Client: The target is the translesion error-prone DNA polymerase V autoproteolytic subunit from Flavobacterium.

Target sequence: MDIPFFPDGVSAGFPSPADDYCEQTISLDTEVFGNAPFTKFCVRVTGTSMKDAGIDHGDIVVVDKGIEPADHDIAVCVLNGEFTLKRLKVEKDSLWLLPENNQFKPIPIPKDADFEVWGIVTHTLKYHRKRK

Starting minibinder sequence: PRPASEVALEIYELIEAKRYREALRRIRRLARRLRGRPEFPYSMAVISFLEGVIEAGDDEEDAEFWAGLAAYYAAILVEALREAERRARQ

Predicted starting complex, target first:
């Protein structure tokens, strides 16, 4: 579905003249999911451990299984059978799951842990209105 | 043990019948069977959206939004499990 798009942005200062109006469109399906939609899926976020990365309880994240996990990625992981959302810290001889909230502690991942990176978070969908 | 796809289909039907707490109990059990399998992420997506339904409480609009997503991913899970079961018979 194509919707209007304003690539020049929205000025925070004086209003811009309307004569610079551009009739461009964007498809969020294409921009978010791209050419490999089967590697991507959505999950609802529970908890506040990623609050300082702008991911809050009730948000939806877009997760891509096709991305090779790397240092600093935000990942959906399964650790000991439990779902968790954390930032990866990949060091030479260690792997850590870092929260983005100082109320939570980093989690070291031993080599023999029951641990799997489910996918890498590429987008967060945040609904800014009250749903009642 | 019953085929995982049949269990997933019953979970889908429970969601469609608005029996959300029962669906949540059953998908959590199914997810434990699916650990380490490629289908596991779909079961966790269903769980996450059903938790959203339960949390919505009496907010019918919010509950319906999360239930729609739960049903959508439950249907994907059924098809993924059916495909895996077809391959296993060969």
């Amino acid at each position: 579905m194509d919707i209007p798009f304003f690539p020049d942005g929205v000025s925070a200062g004086f209003p811009s003249p309307a004569d610079d109006y551009c009739e461009q469109t964007i498809s969020l399906d294409t921009e978010v999911f791209g050419n490999a939609p089967f590697t991507k899926f959505c999950v609802r976020v529970t908890g506040t451990s990623m609050k300082d990365a702008g991911i809050d309880h009730g948000d939806i994240v877009v997760v891509d299984k096709g991305i090779e996990p790397a240092d600093h990625d935000i990942a959906v992981c399964v650790l000991n059978g439990e779902f968790t959302l954390k930032r990866l810290k990949v060091e030479k001889d260690s792997l850590w799951l870092l929260p983005e909230n100082n109320q939570f502690k980093p989690i070291p991942i031993p080599k023999d842990a029951d641990f799997e990176v489910w996918g890498i978070v590429t987008h967060t969908l945040k609904y800014h209105r009250k749903r009642k | 043990p019953r085929p995982a796809s049949e269990v997933a289909l019953e979970i889908y039907e429970l969601i469609e019948a608005k029996r959300y707490r029962e669906a949540l109990r059953r998908i959590r059990r199914l997810a434990r069977r699916l650990r380490g399998r490629p289908e596991f992420p779909y079961s966790m997506a269903v769980i996450s959206f059903l938790e959203g339904v339960i949390e919505a409480g009496d907010d019918e609009e919010d509950a319906e939004f999360w239930a729609g997503l739960a049903a959508y991913y439950a249907a994907i899970l059924v098809e993924a499990l059916r495909e895996a079961e077809r391959r296993a018979r060969q």

Consultant: Every structure and outcome here is a computed prediction, with no measurement to confirm it.

Client: Quick check on D to N at position 62 of the binder: gain, loss, or wash?

Consultant: A large predicted loss. Binder D62, in helix 4, forms a salt bridge with target R131, and the mutant cannot be placed reliably on the target. N is about the same size but neutral, which suggests that the negative charge matters. The starting design remains the template, meaning the best design so far.

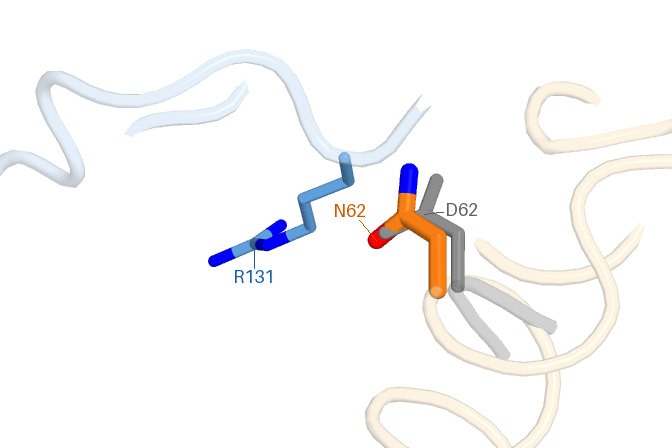
D to N at position 62, overlaid on the template's pose, with the old side chain gray, the new one orange and target R131 blue. Only one of the repeated predictions is pictured each time, with dashes for its possible hydrogen bonds; the text follows the consensus of the predictions, so the two can differ.

Client: Imagine the template with E to K at position 55 and E to Y at position 61. How does its affinity compare?

Consultant: Predicted affinity is far lower. Binder E55, in helix 3, makes a salt bridge with target R44 and both touches and hydrogen-bonds to target H57, while binder E61 only grazes target R131 and K132. No dependable complex emerges. A positive K beside R44 probably repels it, though neither replacement is tested alone.

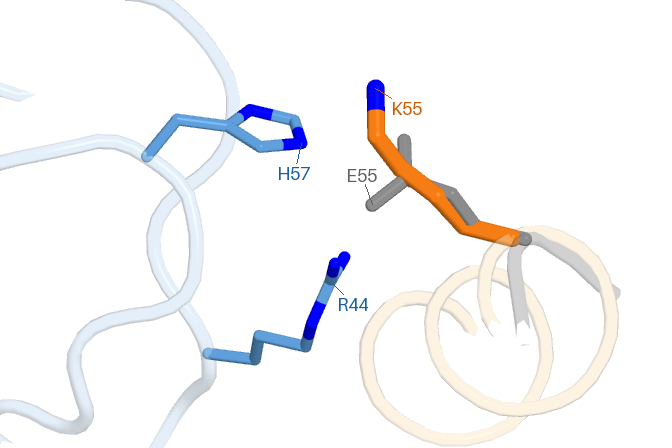
E to K at position 55, overlaid on the template's pose beside target R44 and H57.

Client: What's the verdict on G to D at position 52 with D to Q at position 59?

Consultant: Unfavorable, with much weaker binding expected. Binder G52 just brushes target R44, and binder loop residue D59 skims target R131 and K132. Such faint contacts don't explain why the mutant's placement becomes uncertain. Position 52 may have little room for a side chain.

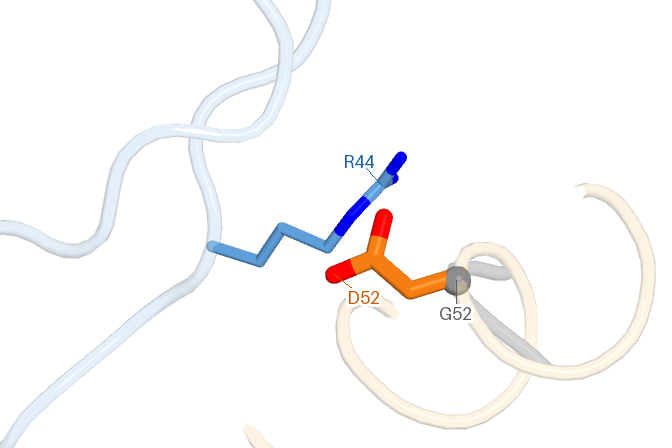
G to D at position 52, overlaid on the template's pose beside target R44.

Client: What is the net effect of S to R at position 48, G to M at position 52 and L to F at position 69?

Consultant: A large net loss in predicted binding, with no trustworthy bound arrangement. Binder S48 lies against target R44 and hydrogen-bonds to its backbone, while binder G52 and L69 lightly touch target R44 and I60, respectively. All three replacements add bulk and one brings positive charge toward R44, so crowding and repulsion are both plausible.

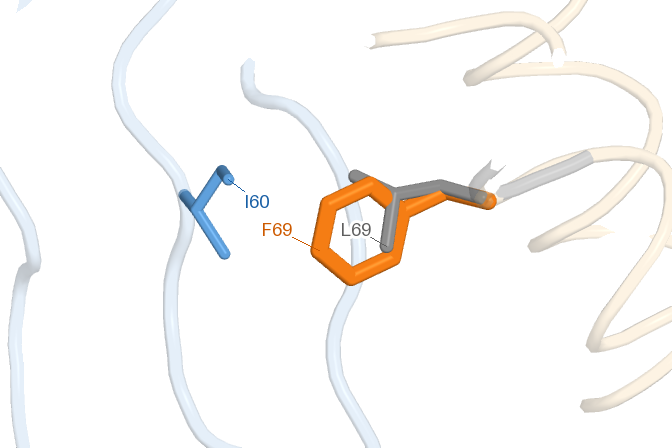
L to F at position 69, overlaid on the template's pose beside target I60.

Client: Gain, loss, or wash for A to S at position 45?

Consultant: A predicted gain, and this mutant becomes the template. Binder A45, in helix 3, only grazes target C42 and V43, whereas S45 hydrogen-bonds to the C42 backbone. The hydroxyl seems to satisfy a polar group on this strand while adding little bulk. Elsewhere, binder P38 gains a backbone hydrogen bond to target K65, and binder Y42 and Y73 settle against target F41 and C42, respectively.

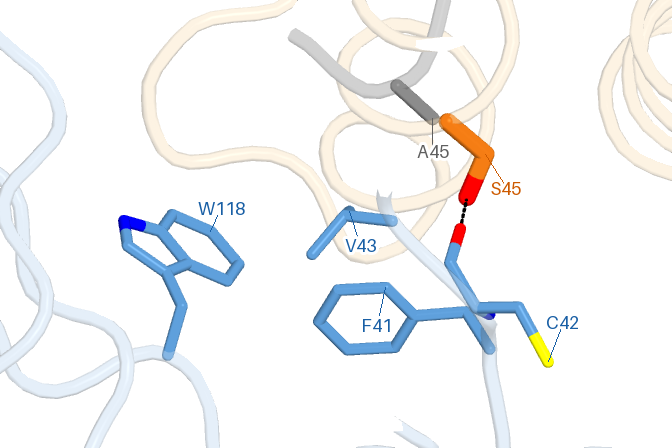
A to S at position 45, with target F41, C42, V43 and W118.

Client: Suppose the only difference from the template is A to W at position 56. How does affinity compare?

Consultant: It is predicted to be far lower. Binder A56, in helix 3, has no consistent target contact, so no lost interaction explains why the mutant fails to dock convincingly. The large ring may simply not fit.

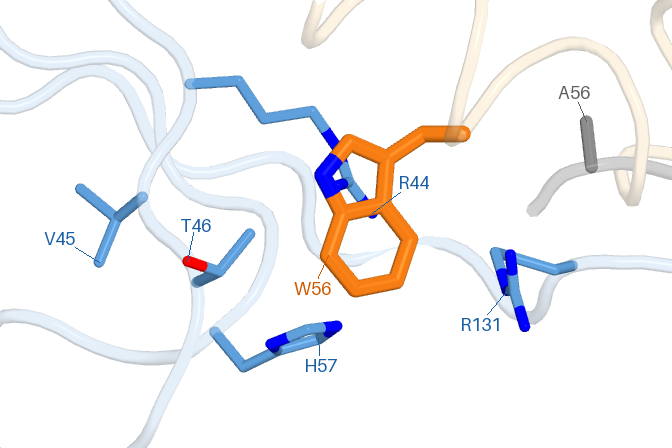
A to W at position 56, overlaid on the template's pose among target R44, V45, T46, H57 and R131.

Client: And the verdict on Y to F at position 73?

Consultant: Unfavorable: weaker predicted binding. Binder Y73, in helix 4, rests against target F41 and C42 and hydrogen-bonds to the C42 backbone. F73 keeps the packing but lacks the hydroxyl and loses that bond, which points to the hydrogen bond as a contributor in its own right.

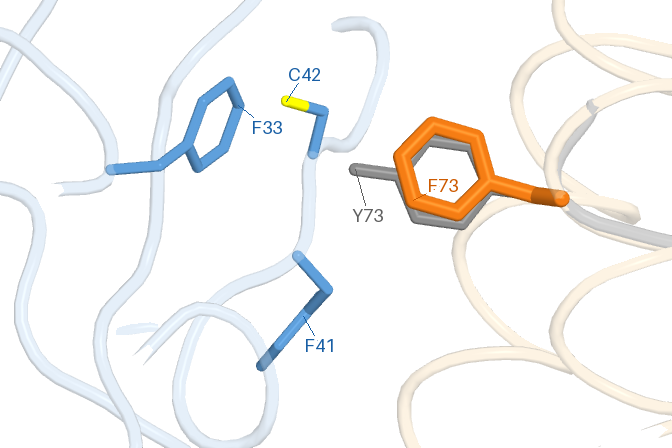
Y to F at position 73, with target F33, F41 and C42.

Client: What do Y to M at position 42, G to Q at position 52 and E to Y at position 55 add up to?

Consultant: A large net loss in computed binding, without a reliable complex. In the template, binder Y42 hydrogen-bonds to the backbone of target F38 and leans on target F41. Binder G52 skims target R44, and binder E55 engages target R44 and H57. The mutant gives up a ring at 42 and a charge at 55 while enlarging 52, and any of these could contribute.

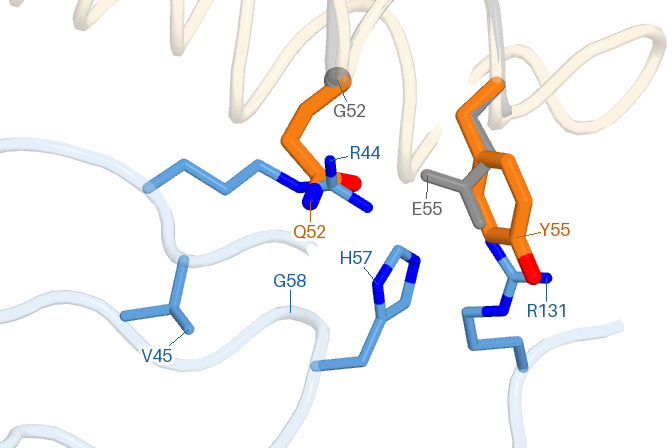
E to Y at position 55 and G to Q at position 52, overlaid on the template's pose near target R44, V45, H57, G58 and R131.

Client: Quick check on P to G at position 41, M to L at position 44 and D to E at position 62: gain, loss, or wash?

Consultant: A predicted gain, so all three enter the template. Binder P41 sits against target F41 and W118, whereas G41 only brushes F41. Binder L44 keeps M44's hydrophobic contacts with target F41 and F83, but not W118. Binder E62 stays negative, yet the salt bridge to target R131 fades to a light touch, and binder P38 loses its bond to target K65. These thinner contacts don't explain the gain, and no one replacement can take the credit.

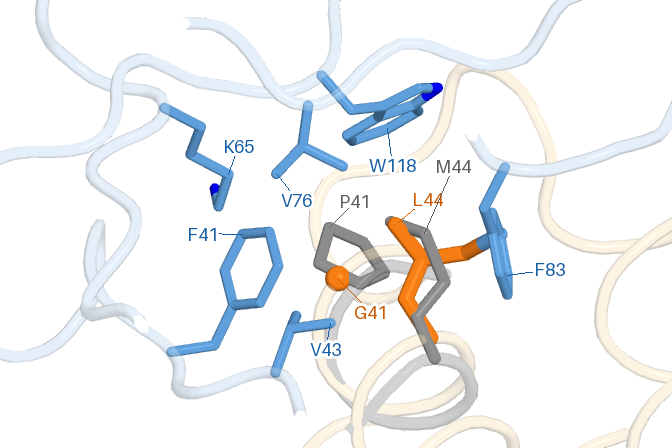
M to L at position 44 and P to G at position 41, with target F41, V43, K65, V76, F83 and W118.

Client: Picture that template with G to P at position 41, S to A at position 48 and E to A at position 55. Where does affinity land?

Consultant: Far lower in the prediction, with no settled placement. Binder G41 hardly reaches target F41, and earlier templates tolerate P there. Suspicion therefore falls on the two alanines, which remove the S48 hydroxyl that bonds to the backbone of target R44 and the E55 carboxylate that holds target R44 and H57.

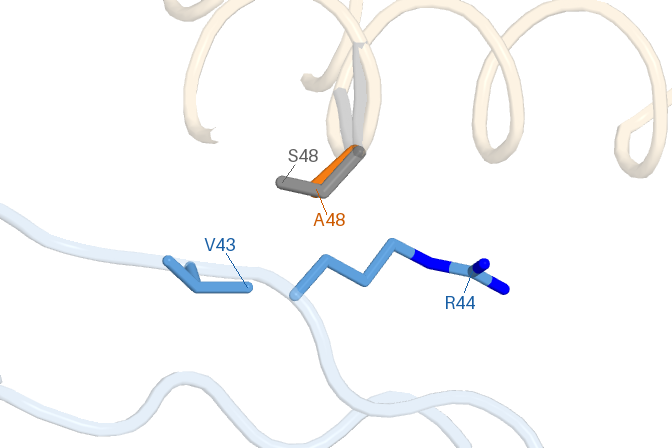
S to A at position 48, overlaid on the template's pose beside target V43 and R44.

Client: What's the binding verdict on F to D at position 65?

Consultant: Unfavorable: binding is modelled as weaker. Binder F65, in helix 4, lies against target R131, and D65 trades that contact for a salt bridge. An aromatic face can suit arginine's flat, charged group, and here it seems worth more than an ion pair that must compete with water.

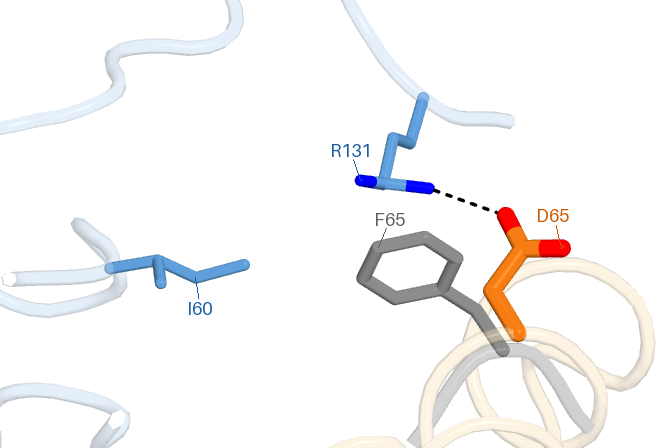
F to D at position 65, with target I60 and R131.

Client: What is the net effect of S to W at position 48?

Consultant: A large predicted loss. Binder S48 nestles against target V43 and R44 and bonds to the R44 backbone, while the mutant finds no credible binding position. So close an approach to the strand probably leaves no room for W, which also lacks the hydroxyl.

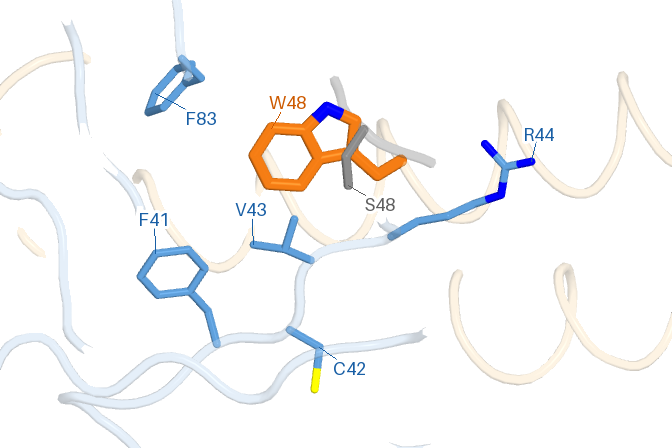
S to W at position 48, with target F41, C42, V43, R44 and F83.

Client: G to S at position 41, E to D at position 51 and E to Q at position 62: gain, loss, or wash?

Consultant: A predicted loss. Binder S41 meets target F41 more fully than G41 does, and both it and the binder's P38 backbone gain hydrogen bonds to target K65. However, binder D51 keeps only the first of E51's faint contacts with target R44 and T46, neutral Q62 loses touch with target R131, and binder R35 loses its salt bridge to target E116. The lost charge interactions may outweigh the new bonds.

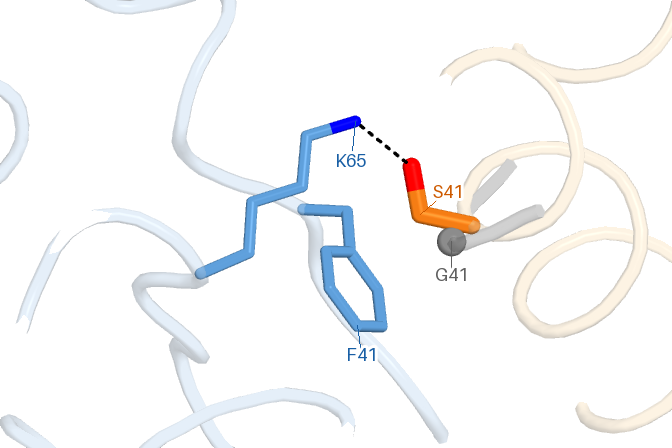
G to S at position 41, with target F41 and K65.

Client: Imagine Y to F at position 42, S to Y at position 48 and E to M at position 62. How does that compare with the template?

Consultant: Expected affinity is far lower, and the bound geometry is uncertain. In the template, binder Y42 contacts target F41, binder S48 bonds to the backbone of target R44, and binder E62 grazes target R131. Bulk at 48 and lost charge at 62 both echo earlier losses, but their shares can't be separated.

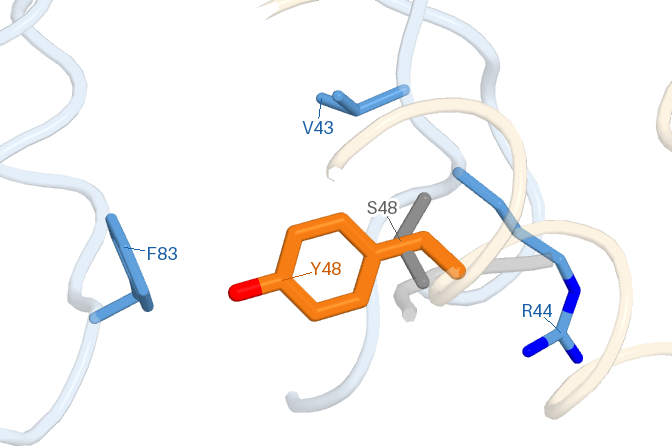
S to Y at position 48, with target V43, R44 and F83.

Client: Your verdict on S to A at position 45, Y to F at position 72 and E to A at position 83?

Consultant: Unfavorable: weaker computed binding. Binder A45 loses the bond to the backbone of target C42. Binder Y42 and Y73 also come off target F41, although binder L44 picks up target V43. Binder positions 72 and 83 have no lasting target contact before or after, so the likeliest cause is 45, where the opposite replacement helps on its own.

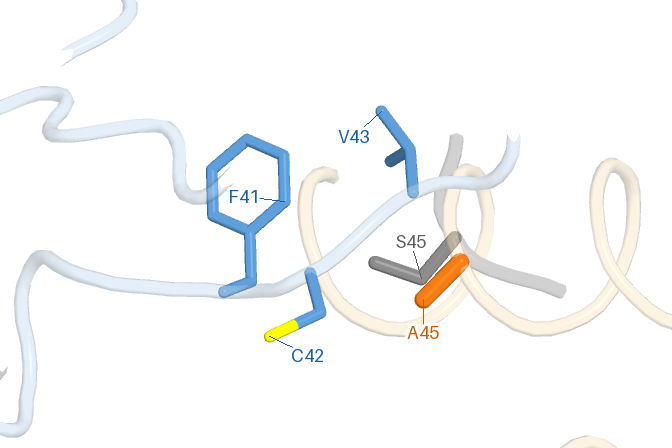
S to A at position 45, with target F41, C42 and V43.

Client: What is the net effect of P to L at position 38 with E to D at position 61?

Consultant: A net gain in predicted binding, and both join the template. Binder P38, in helix 3, has no stable target contact, whereas L38 reaches target F38 and K65. Binder E61 only skims target R131, while the shorter D61 rests against target K132. L plausibly suits the aromatic ring and lysine's hydrocarbon stem, and D keeps an acid by a positive tail. Either or both could be responsible.

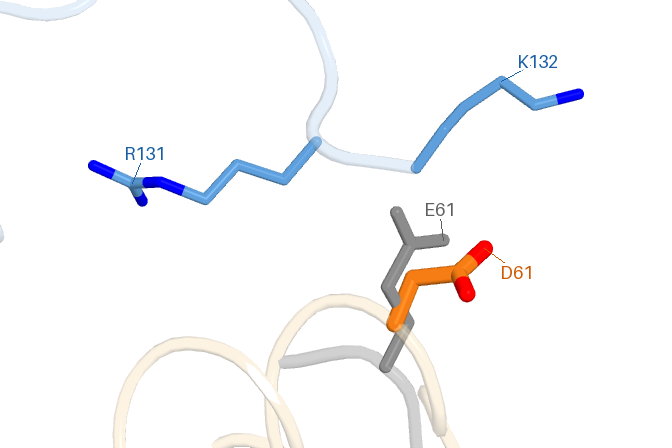
E to D at position 61, with target R131 and K132.

Client: Gain, loss, or wash for F to Y at position 49, F to A at position 65 and Y to G at position 73?

Consultant: A large predicted loss. Binder F49 covers target C42, V43 and R44, but Y49 retains only R44. Binder F65 contacts target I60 and R131, while A65 merely brushes R131. Binder G73 gives up all of Y73's hold on target F41 and C42. New contacts from binder L38 to target F41 and binder W66 to target R131 apparently cannot offset so much lost aromatic packing.

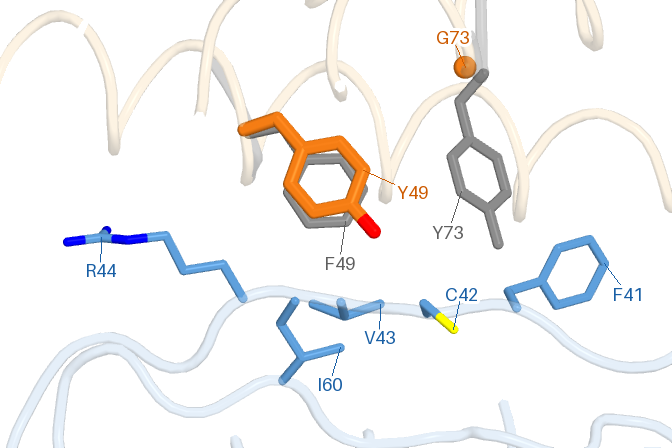
F to Y at position 49 and Y to G at position 73, with target F41, C42, V43, R44 and I60.

Client: Which design comes out best overall?

Consultant: The template carrying L38, G41, L44, S45, D61 and E62. Its predicted binding is far better than the starting design's, and its interface is modelled with confidence.

Final sequence: PRPASEVALEIYELIEAKRYREALRRIRRLARRLRGRLEFGYSLSVISFLEGVIEAGDDEDEAEFWAGLAAYYAAILVEALREAERRARQ

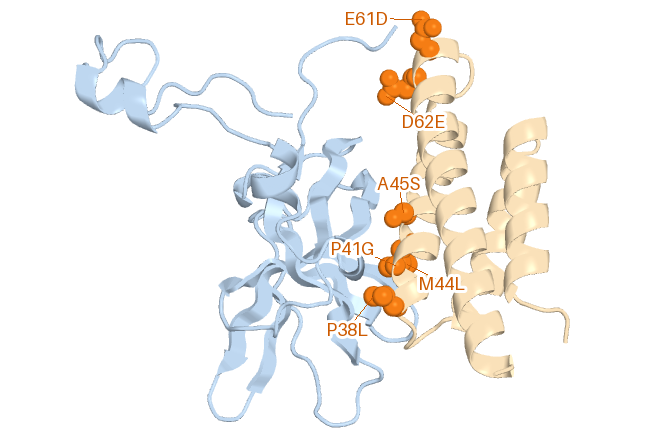
The whole final complex, with the target pale blue, the binder pale orange and side chains that differ from the start as orange spheres.

Client: So what does this target want from a binder?

Consultant: The predictions favor hydroxyls that reach the backbone of the target's strand: binder S45 and Y73 for target C42, and a small S48 for target R44. Around them they favor hydrophobic cover, with binder F49 along that strand, F65 and W66 on target I60, and L38, F40 and L44 against the target's aromatic rings.

They also favor matched charges. In the final model, binder E55 pairs with target R44, binder E62 with target R131, and binder R35 with target D114 and E116, while binder D61 sits against target K132.

They argue against bulk at binder positions 48 and 56, a neutral residue at 62, losing the hydroxyl at 45 or 73, and trading the ring at 65 for an acid, even one that forms a salt bridge. Enlarging binder G52 or removing the acid at 55 also looks unfavorable, though that evidence comes only from combined replacements.